Side-chain swaps in a nanobody against an Acinetobacter protein

The surface covered by the nanobody consisted of one face of a helix, a neighbouring strand, and the loop leading into a further strand. It belonged to the regulator of ribonuclease activity B domain-containing protein from Acinetobacter. All structures and binding outcomes here were computed predictions, with no measurements behind them.

Target sequence: MQNEIDEASTLNTLNRMSNAGLDLTQPRLFDFQLWLPNQGAAIQISQEVFNMGFKASIYQDDEDRSWTCECSKVIIPSFENVIEIERKLHFLAQSYDGYSDGFGTMG

Starting nanobody sequence: QVQLQESGGGLVQAGGSLRLSCAASGNISSSYLMGWYRQAPGKEREFVAGIIFDIDAIADSVKGRFTISRDNAKNTVYLQMNSLKPEDTAVYYCAALDILSDEEYWGQGTQVTVSS

In silico complex, binder last:
């Protein structure tokens, strides 16, 4: 498996959010997680997502020293919009030997 | 040539807060990650937090408790350390590390001791 975006998983996540009372027709701050193997990759991808209009922070895992780029943006989180973003970020992450590792919102 | 001057270390009770400062002298380009590493007795030096461009870099072990910030006019980075735990006891080193080369500068370190 090439860590491709699992559309069924994305739809299920959005449905759970909607069932919990989140109005997905309104702008919401969504965060997207990208996994990267090293600090250099995380720094470079964070600059790229910043230029795409995201706010970015990077975090180092304590155990294996891998990195996560947390990319945040206010979006209307329709399935189509979320999938489009996930695919763009996954394609970008693959160029750094990384992958898209999920998304969420603070509500 | 770059020199880094840390300040703000000390002794604090668990649950308390400290703010570390690191002032850089000399020319630091935007390609440097400026930030903090720490080393506890018997352990390897580990990354804590840093800033490069407008990107915060944070170790998972301190995420949510420590924040990094920068004052570009003073060429200074700050580490705000909240909810301190005895496990945070270490010598904290300021560093300026160039992501484009092997160039690195280190401060002398400042002791942070968190008592239970």
């Amino acid at each position: 498996m090439q860590n491709e975006i699992d559309e069924a998983s994305t739809l299920n996540t959005l449905n759970r959010m909607s069932n919990a009372g989140l109005d997905l027709t309104q702008p919401r701050l969504f965060d997207f997680q990208l996994w990267l193997p090293n600090q250099g990759a995380a720094i470079q991808i964070s600059q790229e997502v910043f230029n795409m209009g995201f706010k970015a922070s990077i975090y180092q895992d304590d155990e294996d020293r891998s990195w996560t780029c947390e990319c945040s943006k206010v979006i209307i989180p329709s399935f189509e919009n979320v999938i489009e973003i996930e695919r763009k970020l996954h394609f970008l992450a693959q160029s750094y030997d990384g992958y898209s590792d999920g998304f969420g919102t603070m509500g | 040539q770059v020199q880094l001057q840390e300040s703000g270390g000390g002794l604090v009770q668990a649950g308390g807060s400290l703010r570390l400062s690191c002032a850089a002298s000399g020319n630091i380009s935007s390609s440097y990650l400026m930030g903090w590493y720490r080393q506890a007795p018997g352990k390897e030096r580990e990354f804590v937090a840093g800033i490069i461009f407008d990107i915060d870099a944070i170790a998972d072990s301190v995420k949510g408790r420590f924040t990094i910030s920068r004052d570009n006019a003073k060429n200074t980075v700050y580490l705000q350390m909240n909810s301190l735990k005895p496990e945070d006891t270490a010598v904290y080193y300021c560093a300026a590390l160039d992501i484009l080369s092997d160039e690195e500068y280190w401060g002398q370190g400042t002791q942070v001791t968190v008592s239970s």

Numbering ran sequentially along each chain, not by an antibody scheme. In the starting model, the binder's second complementarity-determining region (CDR2) lay along the target strand, with binder D56, I58 and the nearby framework residue D60 forming backbone hydrogen bonds to it. Binder I52, F53, I55 and I99 rested against the helix. Each step changed the best design so far, called the reference, and was judged against it.

Step 1 made the swap I58L in CDR2, and this variant was predicted to be a stronger binder than the starting design. Leucine, like isoleucine, lay against target Y59 and kept the backbone bonds to target I58 and Q60, while binder S61 gained a hydrogen bond to target D62. Moving the side-chain branch away from the backbone may have let this stretch settle more favorably. The variant became the reference.

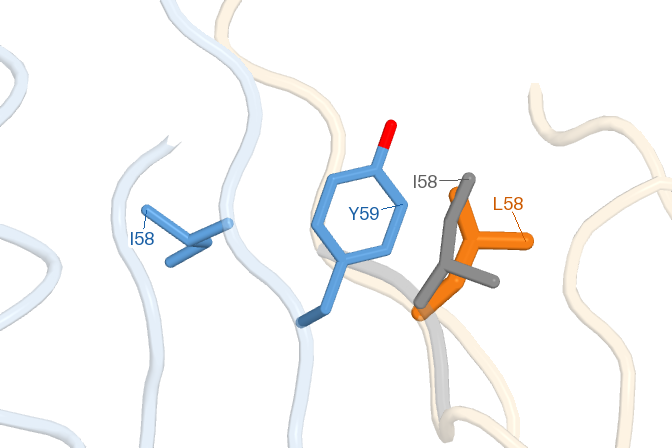
I58L beside target I58 and Y59, with the old side chain in gray, the new one in orange and target residues in blue. Dashes in these pictures mark polar contacts in a single prediction; some don't hold up in repeat predictions, and the text doesn't count them.

Step 2 introduced F53R in CDR2, giving a binder predicted to be far looser than the reference. Phenylalanine had rested on target I43 and Q47, whereas the variant could not be placed reliably on the target. Losing that packing may have mattered in this sequence background, but the cause remained uncertain. The reference stood.

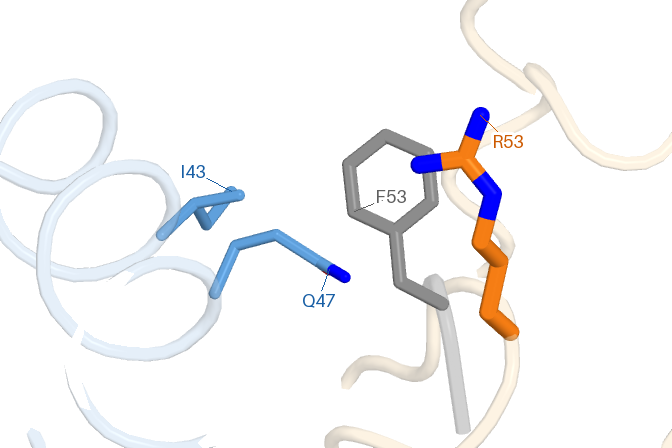
F53R laid onto the earlier design's pose, near target I43 and Q47.

In step 3, the computed binding outcome for A57F in CDR2 was a large loss. The alanine methyl group had been tucked against target I58 and W67, and no dependable complex emerged with phenylalanine. Probably the ring was too large to fit without prying the paired backbones apart. Alanine stayed.

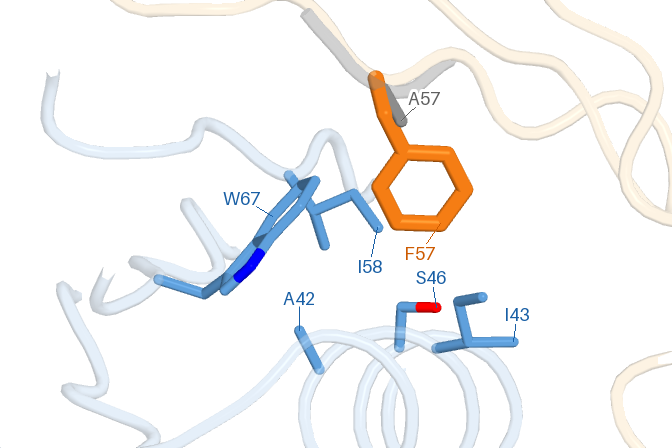
A57F laid onto the earlier pose, among target I43, S46, I58 and W67.

Step 4 changed CDR1 by L33M, with no net effect on predicted binding. Leucine had only grazed target Q39 and I43. The flexible methionine settled against target Q39, and binder F47 picked up contact with target Q60, but these additions brought no evident benefit. The swap was not kept.

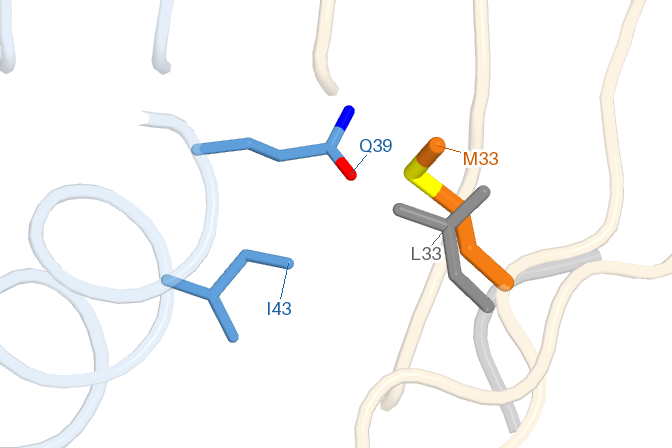
L33M beside target Q39 and I43.

Step 5 paired F53N with A57L, which severely compromised predicted affinity. Binder F53 had touched target I43 and Q47, and A57 had touched target I58 and W67, but the variant had no convincing placement. Crowding at position 57 would agree with step 3, although the small, polar asparagine could also have contributed. Both swaps were dropped.

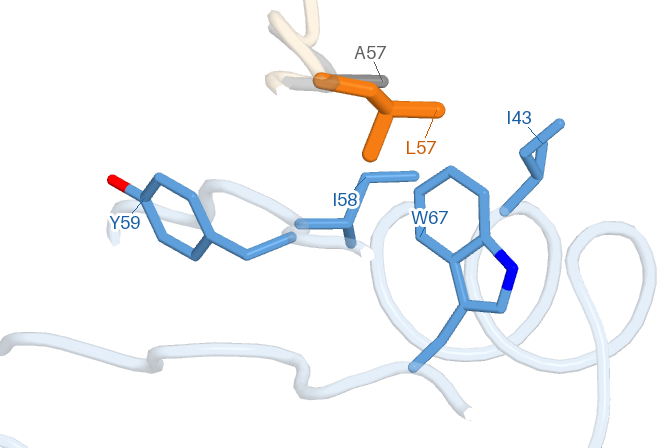
A57L laid onto the earlier pose, with target I43, I58, Y59 and W67.

The I55Y variant of step 6 was expected to bind far worse than the reference. This CDR2 isoleucine had sat between target S46 on the helix and target I58 on the strand. With tyrosine, the model found no trustworthy arrangement, suggesting that the space could not take a large aromatic ring. The reference was unchanged.

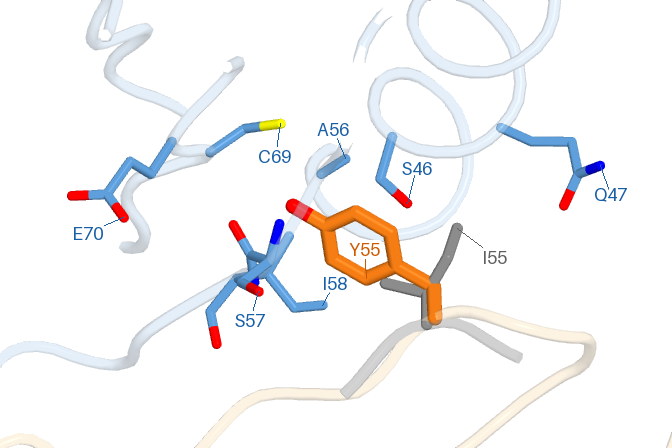
I55Y laid onto the earlier pose, near target S46, Q47, A56 and I58.

Step 7 made S101T in CDR3, and the variant was modelled as an equally effective binder. Neither serine nor threonine made lasting contact with the target, so the added methyl group presumably had nothing to act on. Serine was retained.

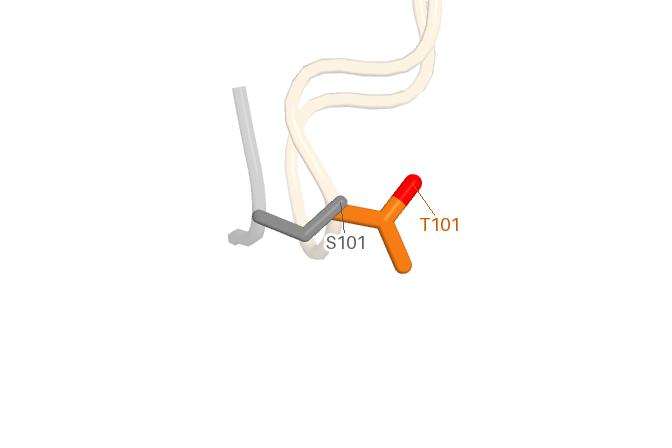
S101T, with no target residue near enough to be drawn.

Step 8 introduced L33F, giving a binder predicted to be tighter than the reference. Where leucine had merely brushed the helix, phenylalanine lay against target I43. Binder F47 also gained contact with target Q60, but it had done so without benefit in step 4. The likelier explanation was therefore the broad ring covering a hydrophobic side chain. L33F joined I58L in the reference.

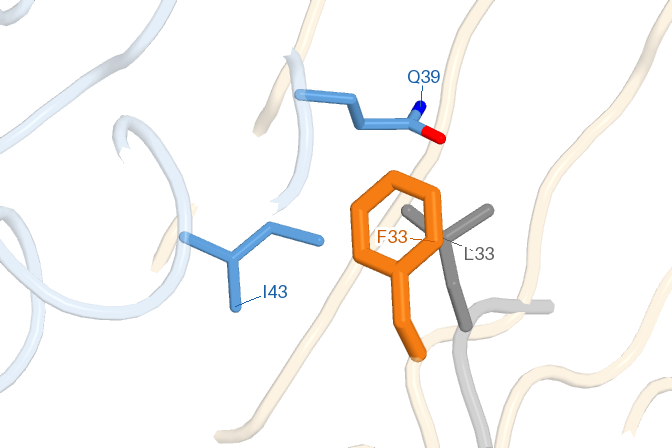
L33F beside target Q39 and I43.

In step 9, the predicted binding outcome for F53I with L58E was a heavy loss. Binder F53 had leaned on target Q47, and L58 had covered target Y59 while bonding to the strand's backbone. No reliable complex was obtained for the variant. Glutamate would have put a charge where a hydrophobic group had been, and isoleucine would have removed a flat ring, but their effects could not be separated. Neither was kept.

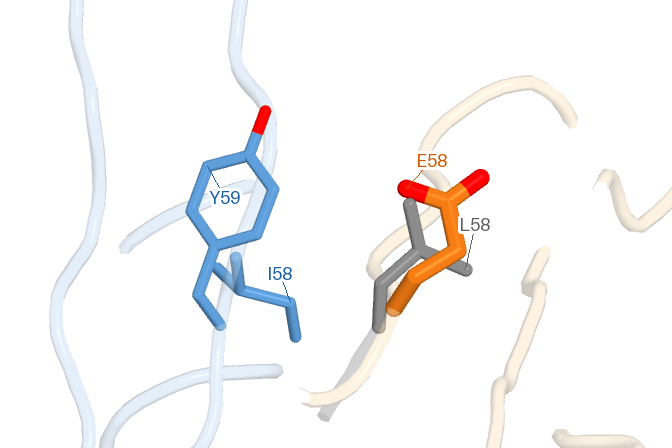
L58E laid onto the earlier pose, beside target I58 and Y59.

Step 10 changed CDR2 by D56W and A57W, and severe impairment of computed binding followed. Binder D56 had bonded to the backbone of target I58, with A57 nestled against target I58 and W67. The variant's position on the target was unresolved. Tryptophan at 57 plausibly crowded the site, though the swap at 56 may have shared the blame. The pair was discarded.

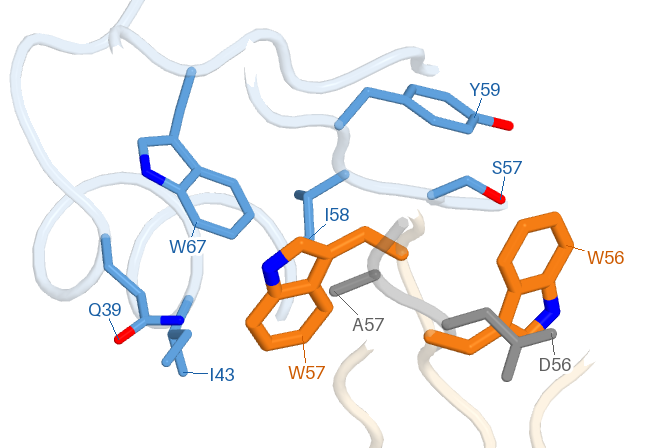
D56W and A57W laid onto the earlier pose, near target I43, S57, I58, Y59 and W67.

Step 11 combined I52M and A57L in CDR2, which sharply reduced predicted affinity. Binder I52 had met target I43, and A57 had met target I58 and W67, but the variant could not be positioned with confidence. Methionine's part was unknown. Every variant with a larger residue at 57 had fared badly, however, which pointed to a tight limit on size there. The reference stood.

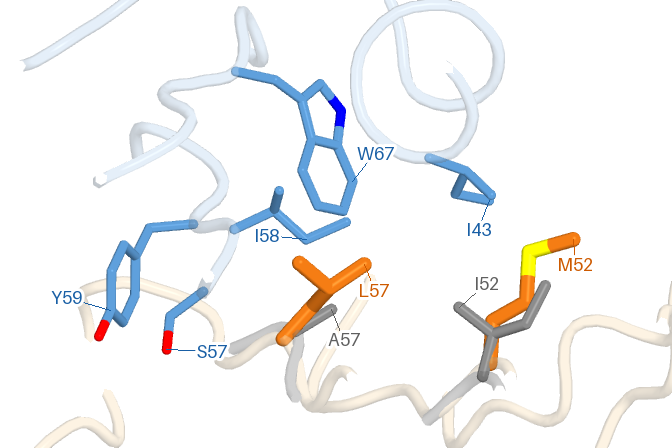
I52M and A57L laid onto the earlier pose, near target I43, I58 and W67.

The I55V variant of step 12 was expected to bind better. In the current reference, isoleucine touched target S46, Q47 and A56, and valine kept the contacts with S46 and A56. Valine is similarly branched and hydrophobic but one carbon smaller, so it may have fitted a narrow space more comfortably, consistent with the tyrosine result. I55V was carried forward.

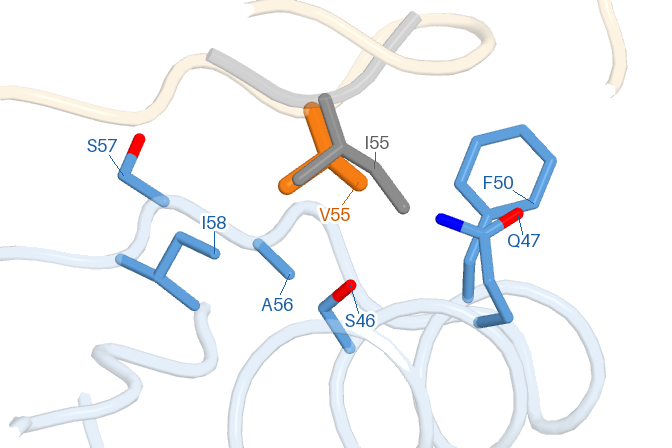
I55V among target S46, Q47, F50, A56 and I58.

Step 13 made D54E in CDR2, and the variant was predicted to be a stronger binder. Both acidic residues lay against target F50. Meanwhile, binder F53 shifted from target Q47 to F50, and binder I99 gained contact with target I43. Glutamate's extra methylene may have offered the ring more nonpolar surface while holding the charge farther away, though the surrounding rearrangement could also have helped. D54E entered the reference.

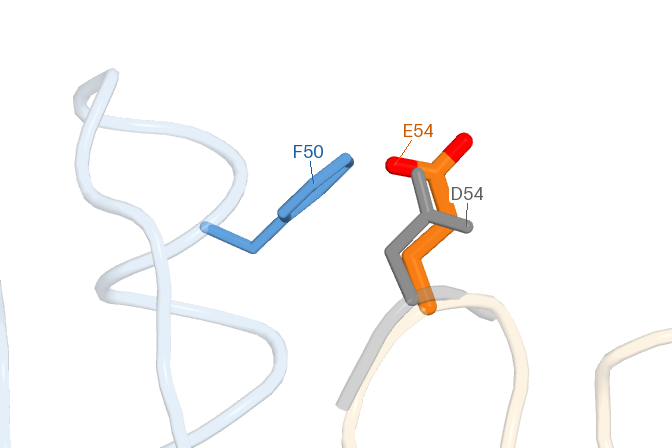
D54E beside target F50.

Step 14 introduced A59H in CDR2, giving a binder modelled as looser than the reference. Alanine had scarcely reached target Q60 and D62, and histidine pressed against both. However, binder F47 lost contact with target Q60, binder S61 lost its backbone hydrogen bond to target D62, and binder I99 left target I43. The larger side chain apparently made its contacts at the expense of others, and it was not kept.

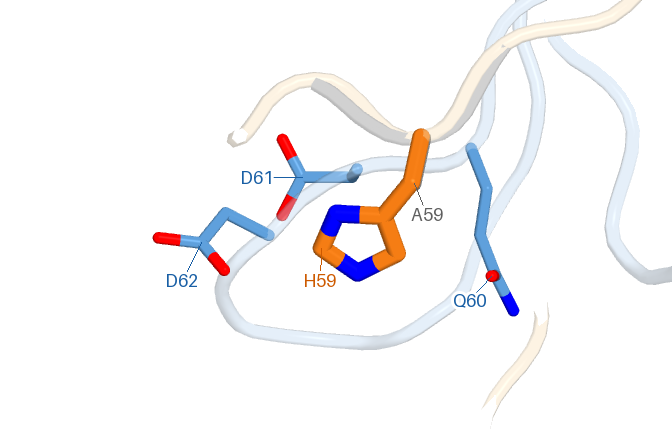
A59H beside target Q60, D61 and D62.

In step 15, the predicted binding outcome for F53R with D56L was a gain. Arginine kept phenylalanine's contact with target F50 and added hydrogen bonds to target Q47 and N51, a role suited to its long stem and polar tip. Leucine preserved the backbone bond to target I58, while binder I99 lost contact with target I43. F53R alone had done badly in step 2, so its effect seemed to depend on context. D56L, the swaps adopted in between, or both might have made the difference, and neither new swap could be credited alone. Both were carried forward.

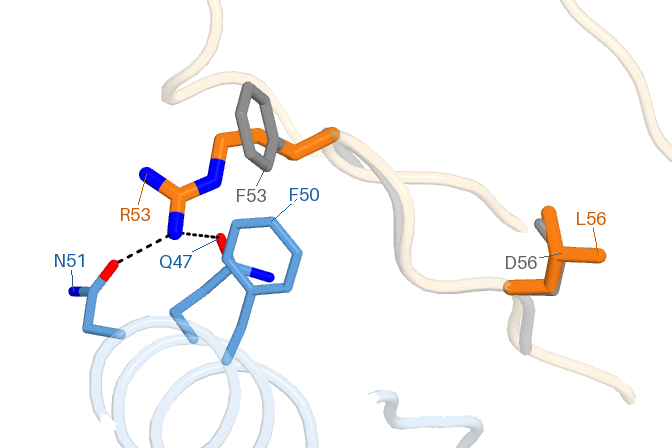
F53R and D56L with target Q47, F50 and N51.

Step 16 changed CDR3 by D98N, with essentially no effect on computed binding. Neither residue held a steady contact with the target, which probably explained why removing the charge mattered little. Binder V55 gained contact with target F50 without apparent benefit, and the reference was retained.

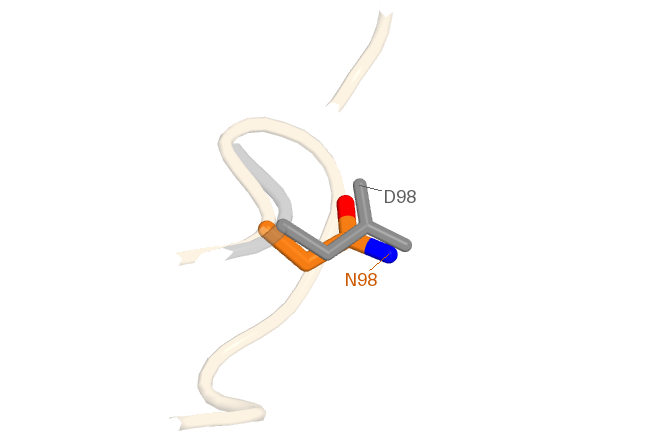
D98N, with no target residue close enough to be drawn.

The best design overall was that of step 15, carrying L33F, F53R, D54E, I55V, D56L and I58L. It was predicted to bind far better than the starting nanobody, and its interface was modelled with confidence.

Final nanobody sequence: QVQLQESGGGLVQAGGSLRLSCAASGNISSSYFMGWYRQAPGKEREFVAGIIREVLALADSVKGRFTISRDNAKNTVYLQMNSLKPEDTAVYYCAALDILSDEEYWGQGTQVTVSS

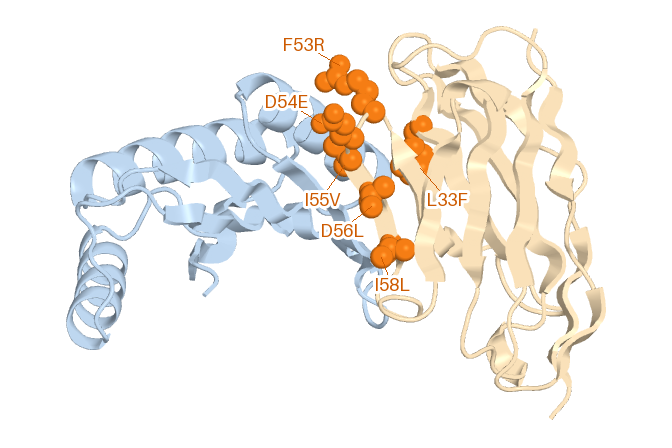
The whole final complex, with the target in pale blue, the binder in pale orange and the side chains that differ from the start as orange spheres.

Taken together, the predictions favored a binder that paired its backbone at positions 56, 58 and 60 with target I58 and Q60. Along that stretch, they favored a small alanine at binder position 57 and a hydrophobic leucine at 58 against target Y59, while 56 kept its bond as either aspartate or leucine. The binder's framework supported this pairing, with F47 against target Q60 and W67, and S61 bonded to target D62.

On the helix side, the predictions favored an aromatic ring at binder position 33 over target I43, a compact valine at 55, and glutamate at 54 beside target F50. Arginine at 53 reached target Q47 and N51, but was favored only in the company of the other adopted swaps. Conservative changes at binder positions 98 and 101 offered nothing. What the predictions most consistently disfavored was added bulk at binder positions 55, 57 and 59, where larger side chains probably disturbed the close fit along the target strand.